The target is a putative thioredoxin disulfide isomerase from Psychroflexus, possibly a single domain of the full protein.

Target sequence: MKLTALIMFLCLGLTSFAQDWTYDIEEAKTQAKKNNKDILLLFSGSDWCAPCIKLDRQIWQSEQFKAHASEKLILVRADFPRRKSNKPSKAIQDKNNALAAEYNTSGYFPFVLLLNSEGEVLNKLGYKNISPNDYITAIYAK

Starting nanobody (VHH) sequence: QVQLQESGGGLVQAGGSLRLSCAASGNIDDLFNMGWYRQAPGKEREFVAAIILGVKTNYADSVKGRFTISRDNAKNTVYLQMNSLKPEDTAVYYCASLFGGYWGQGTQVTVSS

Predicted starting complex, target first:
């Protein structure tokens, strides 16, 4: 009984909510308006871009970022994997290319943008080897 | 998989012109968004020009009005027409599949004063 209760407590304490990254910027704008949130737009190369992979491991998967994002942000990811097995559907690839044509015309990776609910750019940054809390501060700094 | 091969680099006098070519082959889905970057010795690689979705162009401020990117879809080749060249344009020029992470080997452009 006590060991089973401890395991249940540890499982509840270890369960973290999955991040809800969407590919749909228009849905994101709608949700951002409804919930009075900003949008974080990420351009990533998930299977070839070493600083993109570091950013994911160090920042996006941190409990500090997950807690902040669930409260303050709508998350949009435009991922451009290289391996055929990792490529999304044609429809998603087309949306990712359209996002790049609007927000990442210079082809930077990783590229992180803070947008308001109308899709206007408030800030942009790349990879930084800093703590999750410092990165969150940097997302909003000019 | 994508293969990119640049050509057309060389030595040119200031005020002259060069046309760079980038022959591309491979998965067409990785070839919609193409660009040119350059790197001078001791400097970071910098953006020069891009053609997005096969039609939309973007240029670095330092080359606007002098450089033109274009694409021949039948030949799957991207061009960079460089006019009114300056010594500060001296660099290795790289063709890239934007967002696919593919790069060519580079072609040297040297502009003498």
């Amino acid at each position: 009984m006590k060991l089973t209760a401890l395991i249940m407590f540890l499982c509840l304490g270890l369960t973290s909510f999955a991040q809800d990254w969407t590919y749909d910027i228009e849905e994101a704008k709608t949700q951002a308006k409804k919930n009075n949130k900003d949008i974080l737009l990420l351009f990533s190369g998930s299977d070839w871009c070493a600083p993109c992979i570091k950013l994911d491991r160090q920042i996006w998967q941190s409990e500090q970022f997950k807690a902040h994002a669930s409260e303050k942000l709508i998350l949009v990811r435009a991922d451009f994997p290289r391996r055929k097995s990792n490529k999304p559907s044609k429809a998603i690839q087309d949306k990712n290319n359209a996002l790049a044509a609007e927000y990442n015309t210079s082809g930077y990776f990783p590229f992180v943008l803070l947008l308001n609910s109308e899709g206007e750019v408030l800030n942009k940054l790349g990879y930084k080897n800093i703590s999750p809390n410092d990165y969150i501060t940097a997302i909003y700094a000019k | 998989q994508v293969q990119l091969q640049e050509s057309g680099g060389g030595l040119v006098q200031a005020g002259g012109s060069l046309r760079l070519s980038c022959a591309a082959s491979g998965n067409i889905d990785d070839l919609f968004n193409m660009g040119w970057y350059r790197q001078a010795p001791g400097k970071e690689r910098e953006f020069v020009a891009a053609i997005i979705l096969g039609v939309k162009t973007n240029y670095a401020d330092s080359v606007k009005g002098r450089f033109t990117i274009s694409r021949d879809n039948a030949k799957n080749t991207v061009y960079l027409q460089m006019n009114s060249l300056k010594p500060e344009d001296t660099a290795v020029y790289y063709c890239a599949s934007l967002f696919g992470g593919y790069w060519g080997q580079g072609t040297q452009v040297t502009v003498s004063s």

Numbering is sequential along each chain and follows no antibody scheme. The site on the target comprises a loop bearing Phe80, Pro81, Arg82 and Lys87, a helix face running from Gln93 to Ala101, and a following loop from Asn104 to Phe109. All structures and outcomes here are computed rather than measured, so even plausible effects on binding remain predictions. Each trial edits the parent sequence, meaning the best design so far, and is compared with it.

Trial 1 puts valine in place of Phe99 in the binder's CDR3, and predicted affinity is lower. The phenylalanine ring lies against target Phe80, Ala100, Gly107 and Phe109. Valine probably cannot span that largely nonpolar patch, although the edited complex is too uncertain for its contacts to be read. Phe99 stays.

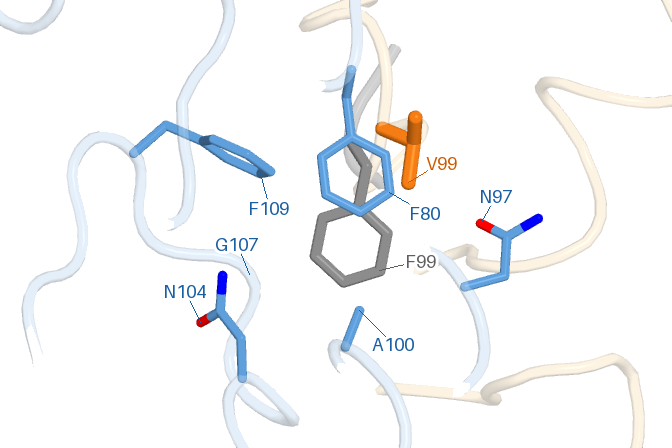
Valine (orange) in place of binder Phe99 (gray), with target residues in blue, including Phe80, Ala100 and Phe109. Here and below, any dashes link polar atoms that lie close in one sampled model; a bond that most other predictions lack is treated as absent in the text.

Trial 2, tryptophan in place of Asn33 in CDR1, ranks far higher. The asparagine hydrogen bonds to target Asn97, whereas the indole covers target Thr105, Ser106 and Gly107 and bonds to the Thr105 backbone. A broad ring with its own hydrogen-bond donor plausibly suits this loop of small residues. Binder Phe32 also settles against target Phe80, Asn97 and Ala100, while binder Leu53 loses its packing on the helix and binder Asn58 its bond to the Thr105 backbone. Trp33 enters the parent sequence.

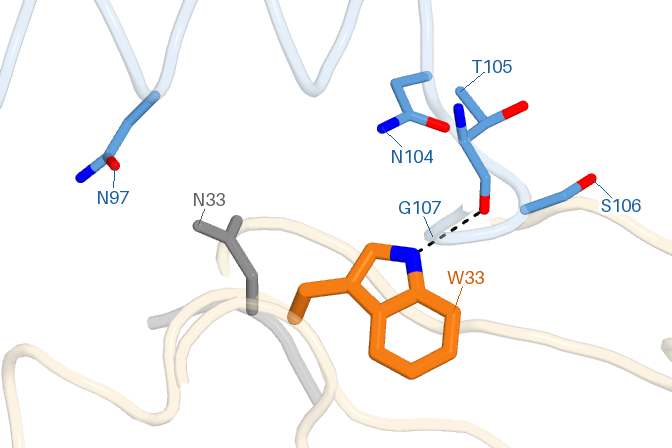
Tryptophan in place of binder Asn33, with target Asn97 and Asn104 through Gly107.

With lysine in place of Tyr102 in CDR3, the design in trial 3 is expected to be a much weaker binder. The tyrosine rests against target Arg82 and hydrogen bonds to it. Lysine would trade that ring for a positive charge near another positive charge, but no reliable placement of the binder emerges to confirm this. The edit is dropped.

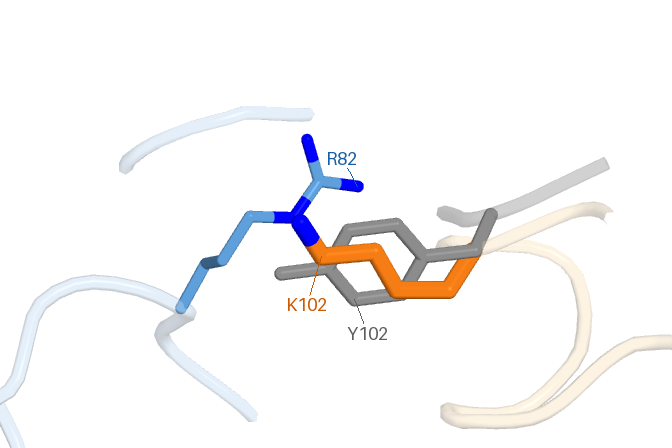
Lysine in place of binder Tyr102, with target Arg82.

In trial 4, valine in place of Gly100 in CDR3 is computed to be unfavorable. Both residues hydrogen bond to target Arg82 through their backbone, so the contacts do not explain the loss. Glycine is retained.

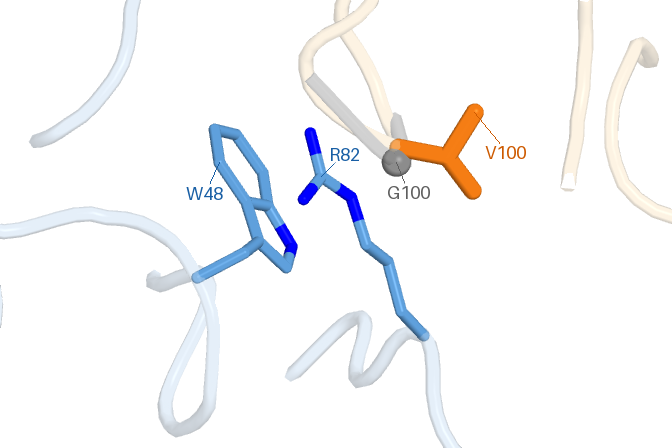
Valine in place of binder Gly100, with target Trp48 and Arg82.

Trial 5 has serine in place of Gly100 and ranks far lower. The backbone bond to target Arg82 again survives. Since small, polar serine fares worse than valine, bulk alone is an unlikely cause, and the binder loop may need a backbone shape that glycine adopts most easily. The parent sequence is unchanged.

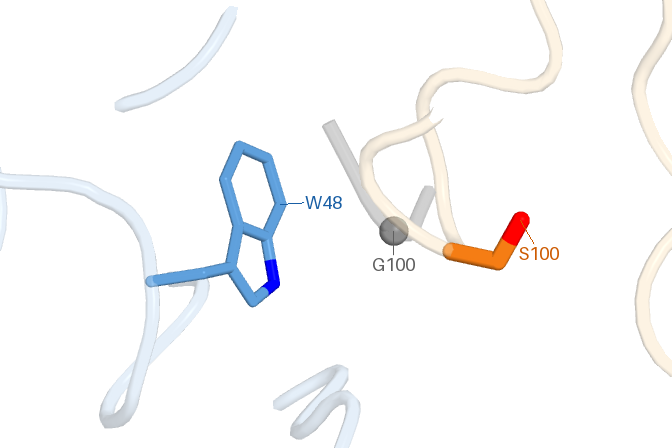
Serine in place of binder Gly100, with target Trp48.

Leucine in place of Phe32 in CDR1 leaves predicted affinity about the same in trial 6. Phenylalanine touches target Phe80, Asn97 and Ala100, while leucine reaches only Asn97. Other contacts rearrange and may compensate: binder Leu98 picks up target Phe80, binder Ile52 picks up target Ala100, and binder Asp29 forms a salt bridge with target Lys90. The edit is not carried forward.

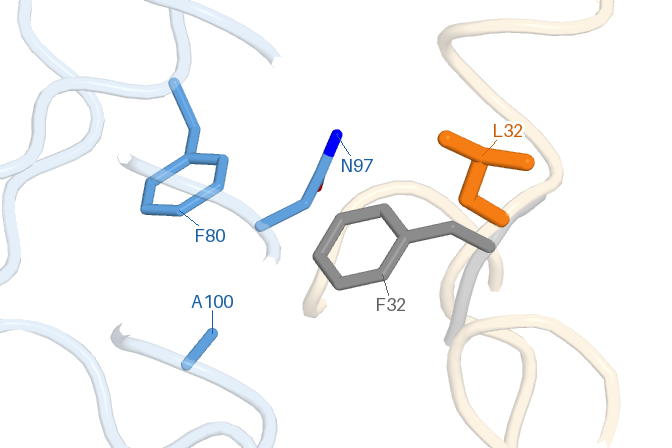
Leucine in place of binder Phe32, with target Phe80, Asn97 and Ala100.

Trial 7 combines asparagine in place of Leu53 in CDR2 with tryptophan in place of Phe99, and predicted affinity is higher. Leu53 only grazes target Ala101, and Asn53 finds no lasting partner. Trp99 keeps the contact with target Phe80 but exchanges Ala100, Asn104, Gly107 and Phe109 for Pro81, Pro88, Gln93, Asn96 and Asn97, with a hydrogen bond to Asn97. Binder Phe32 meanwhile leaves target Phe80 and Ala100. An indole suits this mix of rings and amides and is the likelier contributor, but neither edit is tested alone. Both are kept.

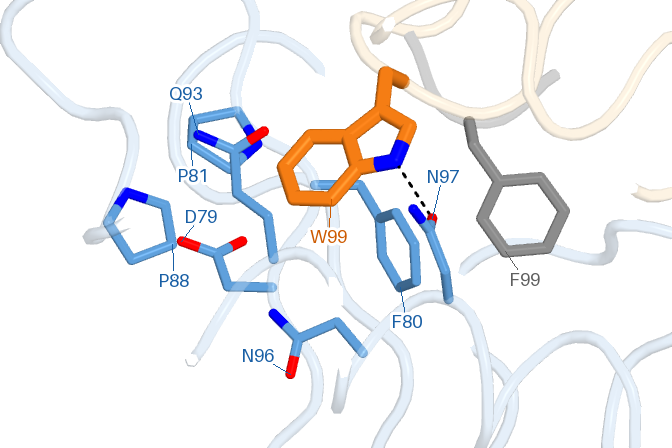
Tryptophan in place of binder Phe99, with target residues including Phe80, Pro81, Pro88 and Asn97.

Threonine in place of Phe32, in trial 8, is expected to give a stronger binder. The phenylalanine lies on target Asn97 and Ala101, whereas threonine just brushes Asn97. The benefit may come through neighboring binder Trp33, which gives up target Ser106 and its bond to Thr105 and now reaches Phe80, Ala100 and Asn104. In this parent sequence, a smaller residue seems to let the indole seat better. Thr32 is carried forward.

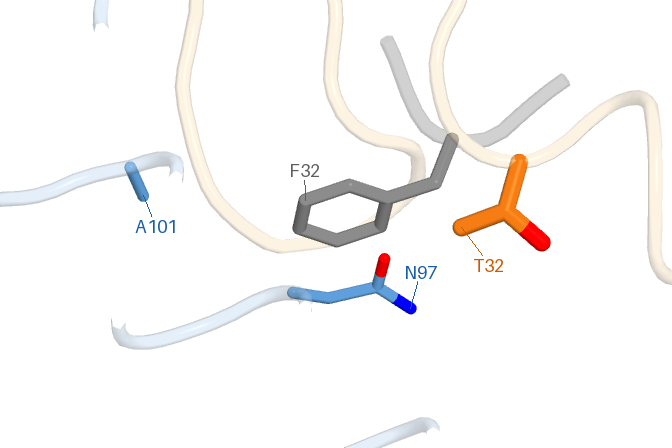
Threonine in place of binder Phe32, with target Asn97 and Ala101.

Trial 9 puts arginine in place of Gly100, and predicted affinity is much lower. In the parent sequence, the glycine backbone now hydrogen bonds to the backbone of target Phe80 as well as to Arg82. Arginine touches Phe80 but loses the bond to it, and brings positive charge close to target Lys87. The binder shifts, taking its Trp33 off target Phe80, Ala100 and Asn104. Charge repulsion may add to the general cost of replacing this glycine. The edit is discarded.

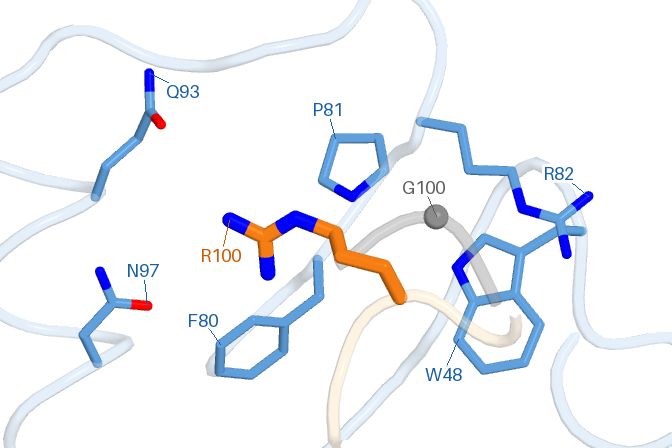
Arginine in place of binder Gly100, with target residues including Trp48, Phe80 and Arg82.

Trial 10 pairs tyrosine in place of Asp29 in CDR1 with valine in place of Leu98 in CDR3, and ranks far lower. Asp29 has only a glancing contact with target Lys87, and Tyr29 lies against target Gln93 instead. Leu98 covers target Gly107 and Phe109, while the shorter valine keeps only Phe109. Either the lost negative charge or the reduced reach could matter, and the trial cannot separate them. Neither edit is kept.

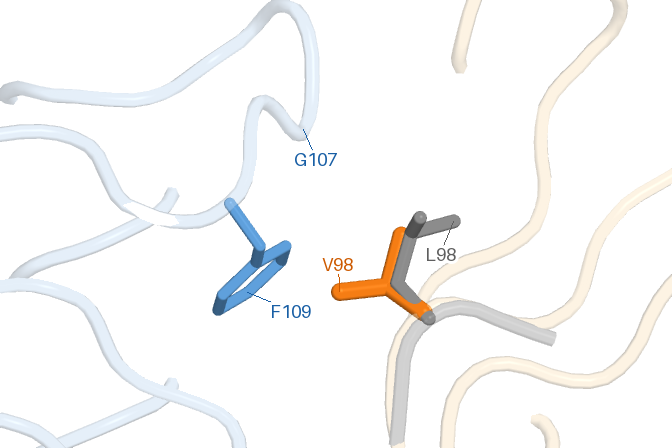
Valine in place of binder Leu98, with target Gly107 and Phe109.

In trial 11, valine in place of Ile52 in CDR2 is computed to be roughly neutral. Isoleucine spans target Asn97, Ala100 and Ala101, and valine holds only Asn97. Binder Trp33 also loses some packing, perhaps offset by a salt bridge from binder Asp30 to target Lys84 and new contacts from binder Tyr37 to target Thr105 and Ser106. Ile52 remains.

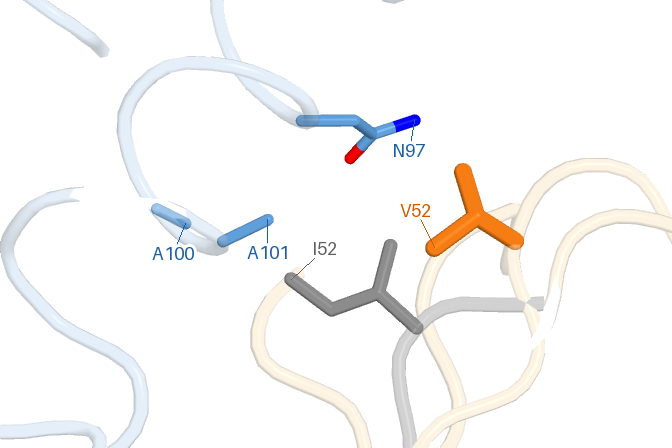
Valine in place of binder Ile52, with target Asn97, Ala100 and Ala101.

Tyrosine in place of Leu98 is computed to be strongly unfavorable in trial 12. Where leucine sits on target Gly107 and Phe109, tyrosine moves to target Phe80, Pro81 and Arg82 and bonds to the Pro81 backbone. The binder repositions, and its Trp33 loses target Phe80, Ala100 and Asn104. The new contacts apparently fail to repay the disturbed fit, and Leu98 stays.

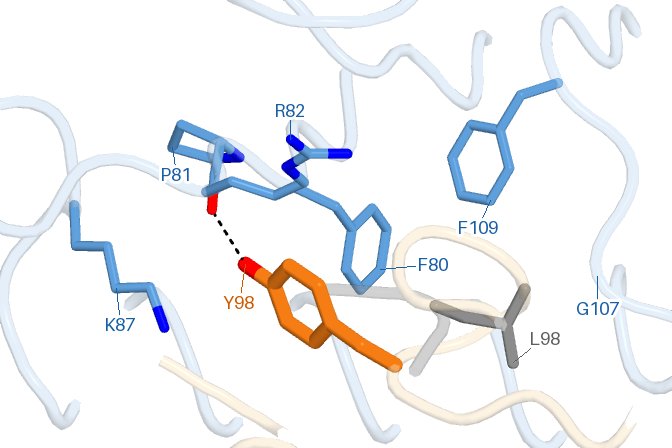
Tyrosine in place of binder Leu98, with target residues including Phe80, Pro81, Arg82 and Phe109.

Trial 13, isoleucine in place of Tyr102, ranks lower. Both side chains touch target Arg82, but only an aromatic ring can offer a cation-pi interaction, which may account for the difference. Binder Trp33 also slides from target Phe80, Ala100 and Asn104 back toward Thr105 and Ser106. The parent sequence keeps its tyrosine.

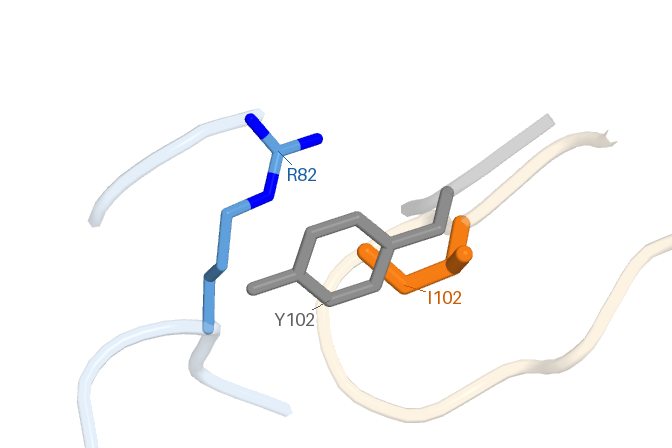
Isoleucine in place of binder Tyr102, with target Arg82.

With alanine in place of Gly100, the design in trial 14 is expected to be a far weaker binder. The backbone bond to target Arg82 persists, but the one to Phe80 disappears, the binder moves, and its Trp33 again leaves target Phe80, Ala100 and Asn104. Even a methyl group appears incompatible with the arrangement that glycine allows. The edit is set aside.

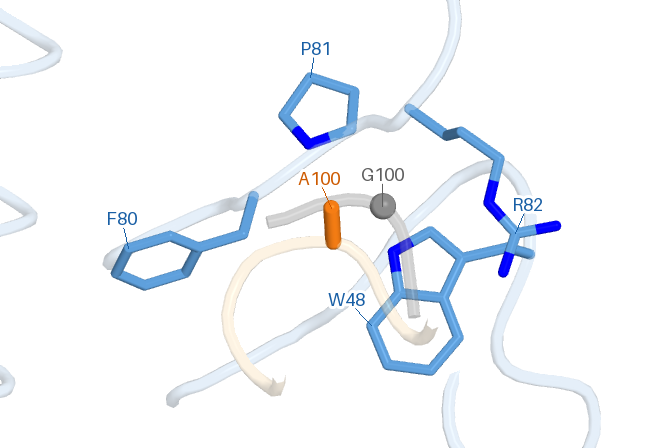
Alanine in place of binder Gly100, with target Trp48, Phe80, Pro81 and Arg82.

Trial 15 puts asparagine in place of Thr32, and predicted affinity is lower. Threonine's faint contact with target Asn97 gives way to a hydrogen bond with Gln93. The binder changes position, however, and its Trp33 trades target Phe80, Asn104 and Gly107 for Asn97. That packing is probably worth more than the added bond. Thr32 is retained.

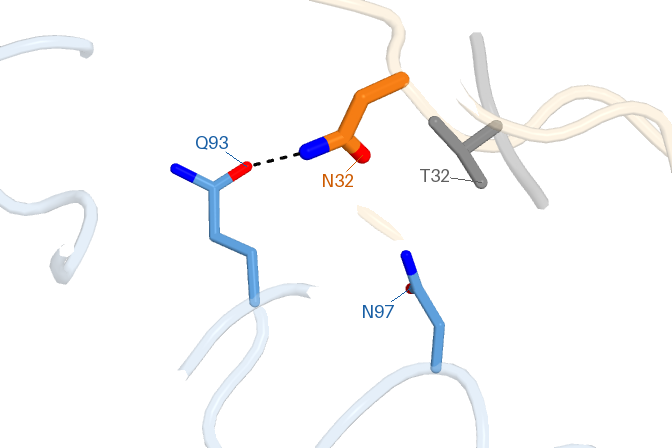
Asparagine in place of binder Thr32, with target Gln93 and Asn97.

The best design overall comes from trial 8 and carries Thr32, Trp33, Asn53 and Trp99. It ranks far higher than the starting nanobody, and its interface is predicted with confidence.

Final sequence: QVQLQESGGGLVQAGGSLRLSCAASGNIDDLTWMGWYRQAPGKEREFVAAIINGVKTNYADSVKGRFTISRDNAKNTVYLQMNSLKPEDTAVYYCASLWGGYWGQGTQVTVSS

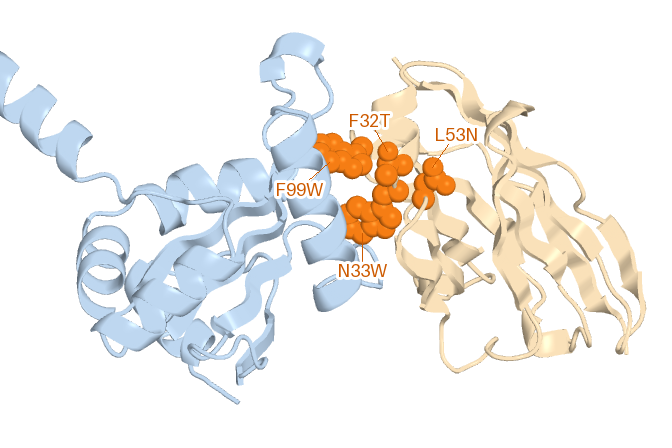
The final complex, with the target in pale blue, the binder in pale orange and side chains that differ from the start as orange spheres.

The predictions favor a binder that brings large aromatic side chains around target Phe80. Binder Trp33 bridges it to target Ala100 and the Asn104 to Phe109 loop, while binder Trp99 joins it to the nearby prolines and hydrogen bonds to target Asn97. Elsewhere in CDR3, they favor leucine at 98 against target Gly107 and Phe109, glycine at 100 for backbone bonds to target Phe80 and Arg82, and tyrosine at 102 against target Arg82. Binder position 32 does best with an unobtrusive threonine once both tryptophans are present, and position 52 accepts isoleucine or valine.

Supporting contacts, untested by edits, include the salt bridge from binder Asp30 to target Lys87 and the backbone bond from binder Gly101 to target Arg82. Binder Tyr37, Phe47, Lys56 and Asn58 add contacts around target Ala101, Thr105 and Ser106. In the binder, the predictions argue against replacing Gly100, shrinking position 99, enlarging position 98 to a ring or removing the ring at 102, especially for a positive charge. They also disfavor new hydrogen bonds that come at the price of shifting the binder and unseating its Trp33.